Interviewer: An arginine sits in a loop just past one of the target's strands, right where the binder meets it. The protein is molybdopterin synthase catalytic subunit 1 from Actinomycetes, and the partner is a 72-residue minibinder.

Target: MSEHAGEQAAASGQVRLADIRETPLSVDEVLAAVSEAAVGGVTLFVGTVRDHDSDRSVTALDYSAHPTALDRLRGVLDAVARRHPGVVLAAVHRVGRLEIGEAAVVVAAAAAHRGQAFDASRELIDDLKASVPIWKHQLFSDGTEEWVGTP

Starting binder: MKITEEVVKEAIELIEKLSTQTSNERWFQLVAFKDSKGNDKLLVFAYDSDDDGDYYVVAIYDTKTKKLKRIR

Predicted structure:
């Protein structure tokens, strides 16, 4: 019987939620995933779809994920959690067609101290942008499309 | 402090009005804190994805007055 696994997990960082989904994201769900650890501080990161002014209005963005994207997302979260003892992490990314105003990504980090949460979240966001293969297409009001490369 | 989805949307709408960026995917960071008098505040950051992680607007959102004040 393992007598130490649970106590050692409490000393390291934890990932409470890691998902890619085709349905609208919930900021409340992500915050709830880290809420017990948020006694000292929580930081939230939100990426949202917005229109930009060009010759044509953008009506939607369509996000596609590489088949490895969820594994890469989990790997990034696990690596950050290992480097940041006591931090609790949650991240969800949406794929499919998103309307203006919808969230494409929601990330939370919580810790006993605000500095811990902030440091972990900054590292996590940089690594997510660098490593998780999700693309987006712009959809215009005239029915045309353009690729937007990301990262 | 309790951050809610409504408060997050309110803060984001206000900080965007200070932005000159035209990107169609915009990133925001929000940090809850209490000031020295115990009032609930949000520190709000607007990123431009083209700036590779640099903040271009930083502000404080007062959750009771619903006013945003730019600080950087």
């Amino acid at each position: 019987m393992s007598e130490h696994a649970g106590e050692q997990a409490a000393a390291s960082g934890q990932v409470r939620l890691a998902d890619i989904r085709e349905t609208p994201l919930s900021v409340d769900e992500v915050l709830a995933a880290v809420s017990e650890a948020a006694v000292g501080g929580v930081t939230l990161f939100v990426g949202t779809v917005r229109d930009h002014d060009s010759d044509r209005s953008v009506t939607a963005l369509d996000y596609s994920a590489h088949p490895t994207a969820l594994d890469r997302l989990r790997g990034v979260l696990d690596a950050v959690a290992r480097r940041h003892p006591g931090v609790v992490l949650a991240a969800v990314h949406r794929v499919g067609r998103l309307e203006i105003g919808e969230a494409a990504v929601v990330v939370a980090a919580a810790a006993a101290h605000r500095g811990q949460a902030f440091d972990a979240s900054r590292e996590l966001i940089d690594d997510l942008k660098a490593s998780v293969p999700i693309w987006k297409h712009q959809l215009f009001s005239d029915g045309t499309e353009e690729w937007v490369g990301t990262p | 402090m309790k951050i809610t989805e409504e408060v997050v949307k309110e803060a984001i709408e206000l900080i965007e009005k200070l932005s000159t960026q035209t990107s169609n995917e915009r990133w925001f960071q929000l940090v809850a804190f209490k000031d020295s008098k115990g009032n609930d505040k949000l520190l709000v950051f607007a990123y431009d994805s083209d700036d590779d992680g640099d903040y271009y607007v930083v502000a404080i959102y007062d959750t009771k007055t619903k006013k945003l004040k730019r600080i950087r």

How do they fit together?

Designer: All the structures and binding effects here are computed, and none is measured. The binder's first strand pairs with the target strand running from L44 to T48, and its helix lies alongside, reaching that arginine, R50. Each variant is compared with the template, meaning the best design so far.

Interviewer: What does E16Q do in the binder's helix?

Designer: E16 rests against the target's R50 and forms a salt bridge with it. With glutamine, predicted affinity is lower. Q16 hydrogen-bonds to the backbone of target V49 instead, which probably cannot make up for the lost charge pair.

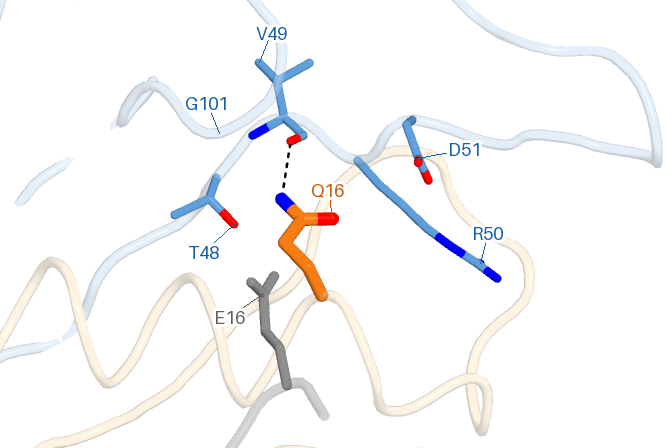
E16Q near target V49 and R50, with the old side chain gray, the new one orange and target residues blue. Each close-up shows one of several predicted models, with close polar atoms joined by dashes; the text counts only contacts that most of the models share.

Interviewer: And I3V together with N24L?

Designer: Both lie in binder loops. I3 touches target L31, while N24 makes a backbone hydrogen bond with R50 and contacts H52, L61 and Q138. The variant underperforms badly in silico. V3 still reaches L31, and L24 meets H52, Q138 and V148 but loses L61 and the backbone bond. That makes position 24 the likelier cause, though neither change is isolated.

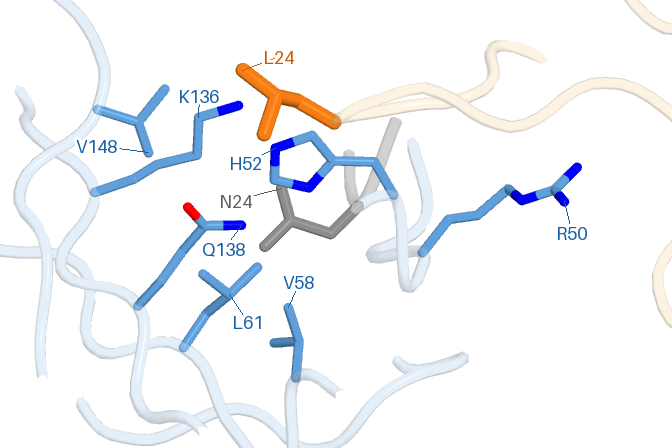
N24L among target R50, H52, L61, Q138 and V148.

Interviewer: What about reversing a charge with E5K?

Designer: E5, in the binder's helix, hydrogen-bonds to the backbone of target V27 and sits near the like-charged D28. Predicted affinity is about the same, so the template stays. K5 lies against D28. Any relief from repulsion may be offset by the lost hydrogen bonds and by the E16 salt bridge, which also disappears.

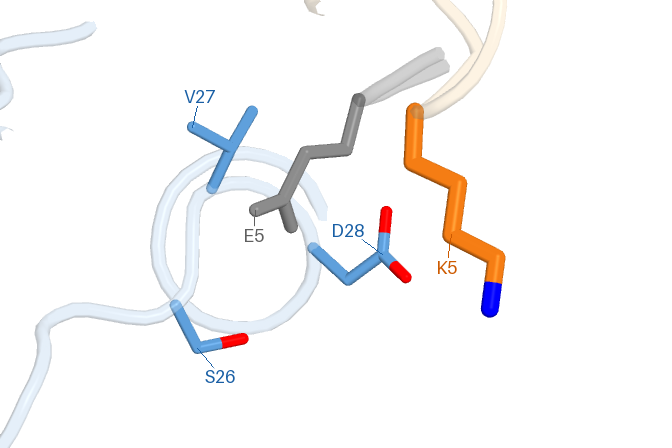
E5K beside target S26, V27 and D28.

Interviewer: How does E16T fare?

Designer: It replaces the glutamate paired with target R50, and it underperforms in silico. The short, neutral threonine finds no lasting contact. As with glutamine, the missing negative charge is a plausible reason.

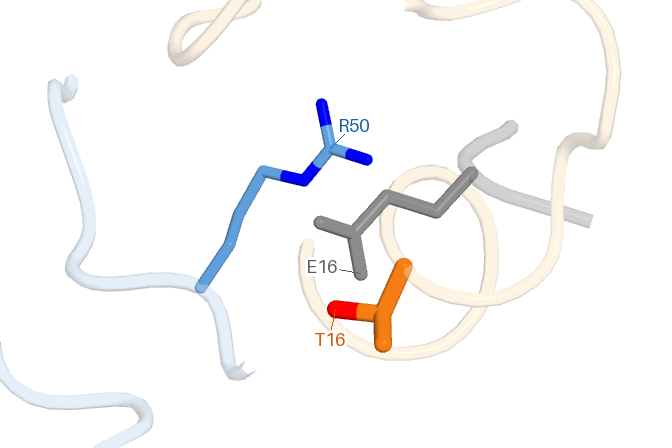
E16T and target R50.

Interviewer: Suppose E16R is combined with W27V.

Designer: Besides the R50 partner, that replaces a tryptophan on the binder's first strand that covers target F45, G47, V105 and K129. Predicted affinity is far lower. R16 has no stable contact, V27 keeps only F45, and the binder shifts. Like charges near R50 and the loss of an aromatic face could both contribute.

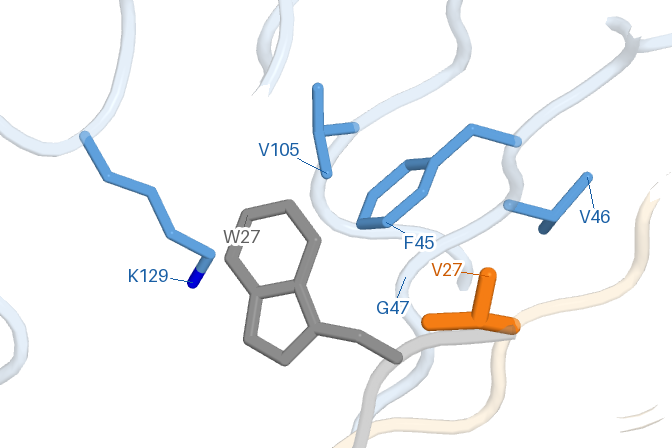
W27V with target F45, G47, V105 and K129.

Interviewer: What happens with T22K?

Designer: T22, in a binder loop, only grazes target H52. This variant underperforms in silico. K22 just brushes R50, and nearby N24 loses its hold on H52. A positive charge may be unwelcome beside the arginine, although such faint contacts explain little.

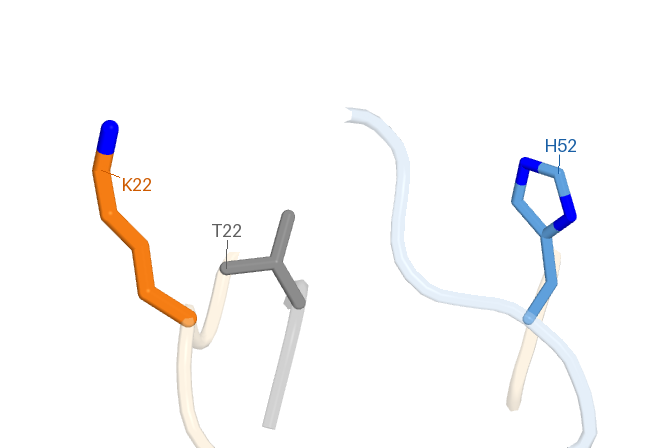
T22K near target H52.

Interviewer: And the neighbors F28M and Q29Y?

Designer: On the binder's first strand, F28 pairs with the backbone of target V46. Q29 hydrogen-bonds to T43 and S121 and touches F45 and F118. Together the changes give lower predicted affinity. M28 keeps the pairing and adds packing on V46, and Y29 meets F45, F118, S121 and I125. Perhaps that does not repay the loss of glutamine's hydrogen bonds and the E16 salt bridge.

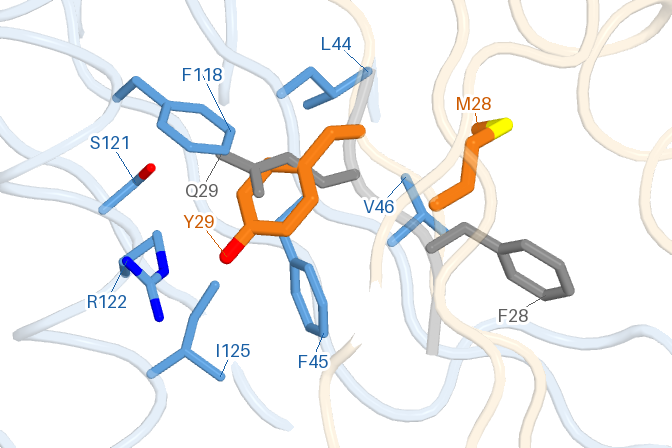
F28M and Q29Y with target F45, V46, F118, S121 and I125.

Interviewer: What comes of I3L?

Designer: I3, near the binder's N-terminus, leans on target L31. Leucine outperforms it in silico, and this variant becomes the template. L3 touches the same residue, so the contacts don't explain the gain. Its different branching may simply fit that hydrophobic surface better.

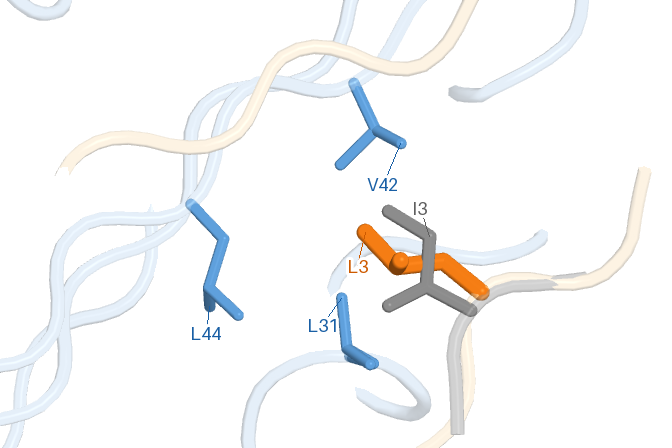
I3L with target L31, V42 and L44.

Interviewer: How about V31N?

Designer: In this template, V31 on the binder's first strand only skims target V42, T43, R114 and F118. Predicted affinity is essentially unchanged, and the change is not kept. N31 hydrogen-bonds to T43, which may just balance the cost of taking a polar group out of water.

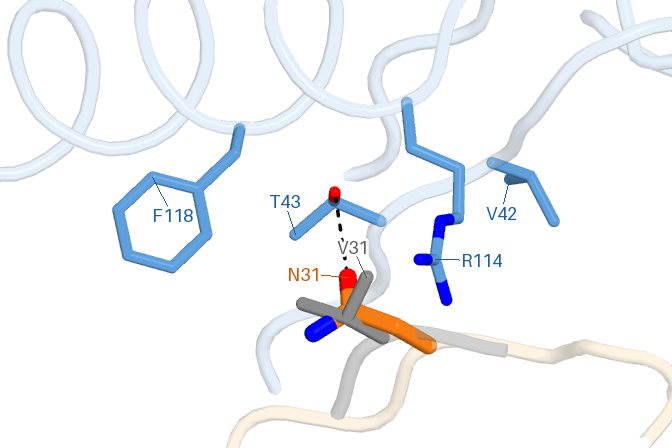
V31N among target V42, T43, R114 and F118.

Interviewer: What do E16K and R26M do together?

Designer: Both old residues touch target R50. R26, on the binder's strand, also pairs with T48 and hydrogen-bonds to the backbone of target D51. The variant underperforms by a wide margin in silico. K16 merely grazes G101, while M26 keeps T48 and R50 but loses D51. The missing salt bridge fits the earlier pattern, though methionine may share the blame.

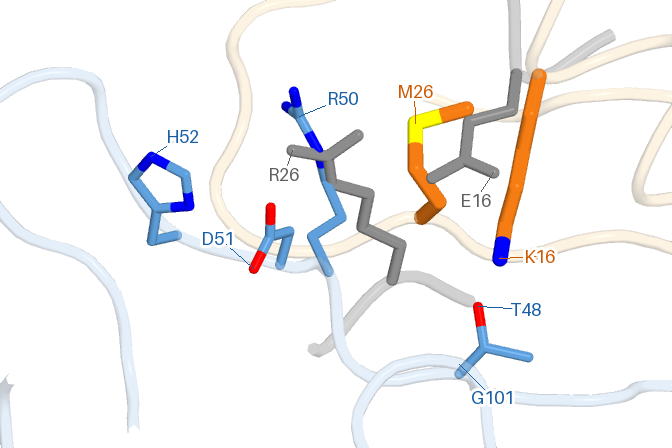
E16K and R26M with target T48, R50, D51 and G101.

Interviewer: And N24K?

Designer: The binder's N24 bonds to the backbone of target R50 and nestles against H52, L61 and Q138. Lysine makes predicted affinity lower. It preserves the backbone bond but none of that packing. Both leucine and lysine lose L61, which suggests this spot suits a compact polar residue.

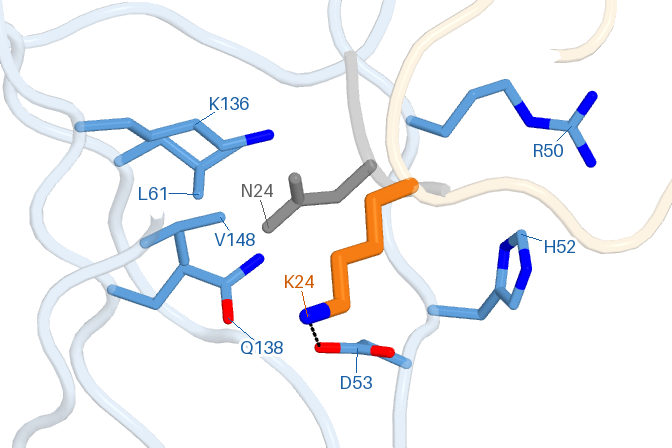
N24K with target R50, H52, L61 and Q138.

Interviewer: What about F33Y with Y56S?

Designer: F33, on the binder's first strand, lies against target R114, and Y56, on its third, has no consistent target contact. The pair underperforms in silico. Y33 still meets R114 and S56 stays out of contact, though binder E25 loses its packing on target Y63. Removing the ring at 56 might weaken the binder's own fold, but the cause is unclear.

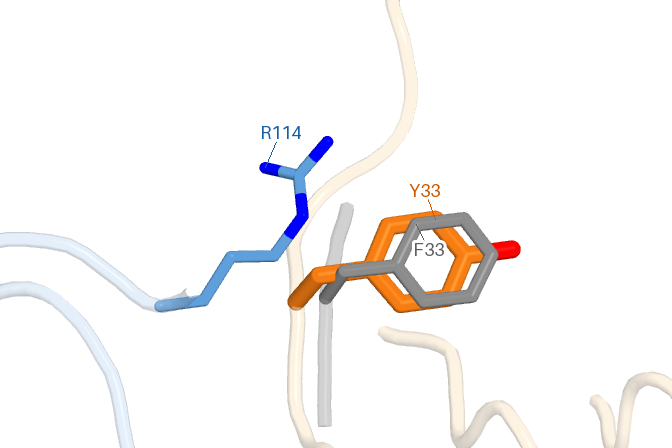
F33Y beside target R114.

Interviewer: How do S23G and W27F turn out?

Designer: S23, in the loop before the binder's first strand, lightly touches target R50, D51 and H52. W27 spans F45, G47, V105, I125 and K129. Predicted affinity is higher, and both changes enter the template. G23 remains peripheral, F27 covers just F45 and G47, and binder E25 gains packing on K136. Glycine may ease the turn, or the smaller ring may seat better; their effects cannot be separated.

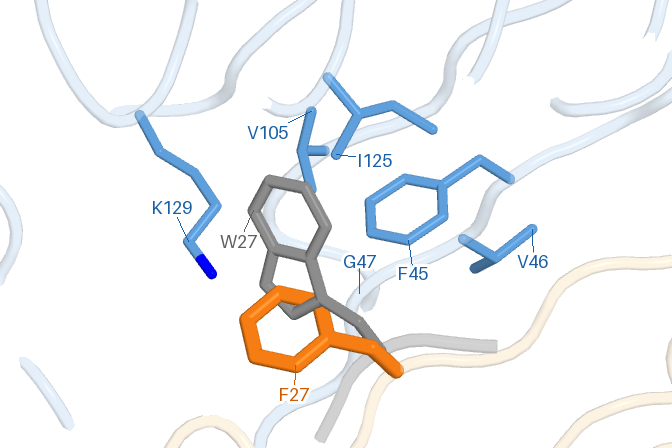
W27F with target F45, G47, V105, I125 and K129.

Interviewer: What does L30F do on that strand?

Designer: L30 uses its backbone to bond with target T43 and L44. In silico, phenylalanine underperforms. F30 keeps the L44 bond and adds packing there, but the T43 bond goes, as does the pairing of binder A32 with V42. The ring may pry this end of the strands apart.

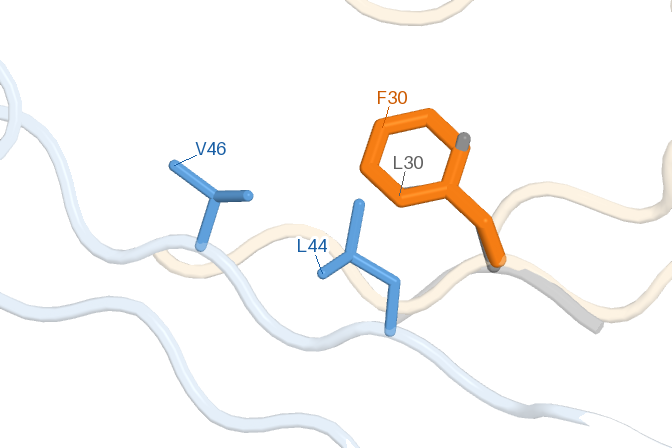
L30F with target L44 and V46.

Interviewer: And G53W?

Designer: G53 sits in a binder loop with no regular target contact. The variant outperforms in silico and becomes the template. W53 lies against target F45, R122, I125 and D126, and hydrogen-bonds to D126. Binder Y47 also gains a hydrogen bond to R122, and binder D50 a salt bridge with K129. Tryptophan seems well suited here, offering a broad face for the hydrophobic surface and an NH for the acid.

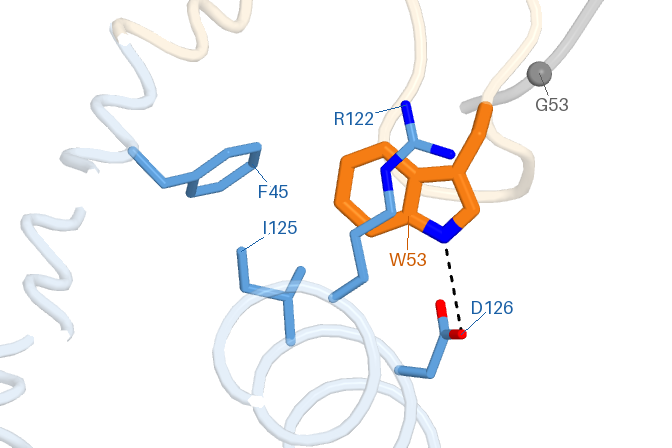
G53W with target F45, R122, I125 and D126.

Interviewer: What follows from E5L plus V31L?

Designer: The binder's E5 now hydrogen-bonds to the backbone of target V27 and D28, and its V31 rests on R114 and F118. Predicted affinity is much lower. L5 retains only packing on D28, L31 makes just glancing contacts, and the E16 salt bridge is lost. Since lysine at 5 was tolerated, losing glutamate alone may not explain it. Leucine could fit poorly at either position.

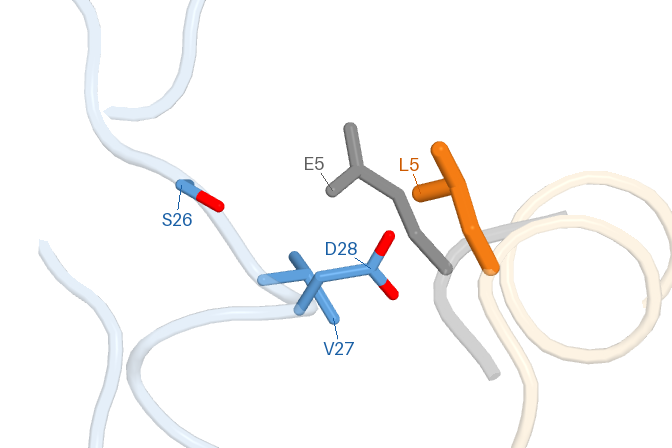
E5L beside target S26, V27 and D28.

Interviewer: And A32L with V57T?

Designer: The binder's A32 pairs with the backbone of target V42, while V57, on its third strand, makes no sustained target contact. This combination underperforms in silico. L32 keeps the pairing and T57 stays out of contact, but the binder shifts, pulling L3 off target L31 and E5 off V27. Added bulk at 32 or polarity at 57 might disturb the binder's packing.

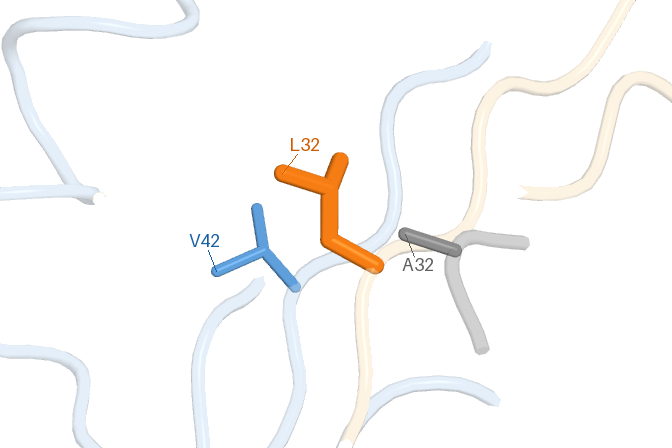
A32L beside target V42.

Interviewer: What does F28Y do?

Designer: The binder's F28 pairs with target V46 through its backbone. Predicted affinity holds about level, so the template stands. Y28 preserves the pairing and also touches T48. The hydroxyl appears to be accommodated without adding much.

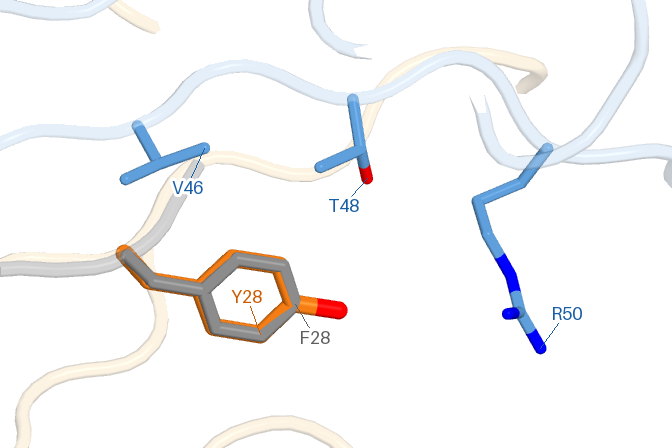
F28Y with target V46, T48 and R50.

Interviewer: Which design comes out best overall?

Designer: The one carrying I3L, S23G, W27F and G53W. It far outperforms the start in silico, and its interface is predicted with confidence.

Final binder: MKLTEEVVKEAIELIEKLSTQTGNERFFQLVAFKDSKGNDKLLVFAYDSDDDWDYYVVAIYDTKTKKLKRIR

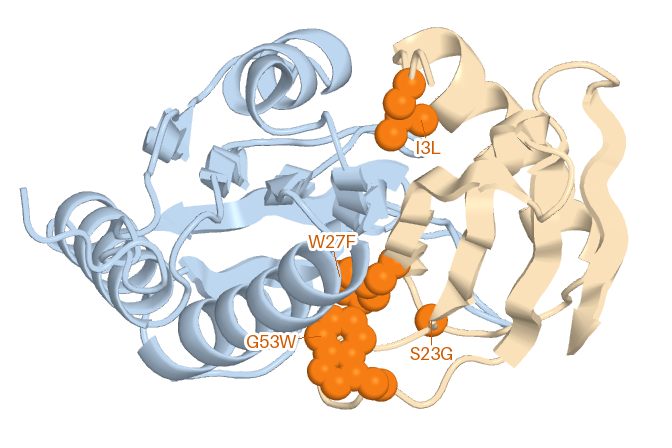
The whole final complex, with the target pale blue, the binder pale orange and side chains that differ from the start as orange spheres.

Interviewer: So what does this target want from a binder?

Designer: The predictions favor a strand whose backbone pairs with target V42, L44, V46 and T48. Around target R50, they favor glutamate at binder position 16 and asparagine at 24, with E25 alongside to pair with target K136. They also favor leucine at 3 against target L31, phenylalanine at 27 over F45 and G47, tested only alongside glycine at 23, and tryptophan at 53 reaching F45, I125 and D126.

They weigh against neutralizing position 16, adding positive charges near R50, and putting a bulky ring at 30. More tentatively, since these changes came in pairs, they disfavor valine at 27, tyrosine at 29 and leucine at 5, 31 or 32. Extra contacts seem to help most when they leave the strand pairing and the R50 salt bridge intact.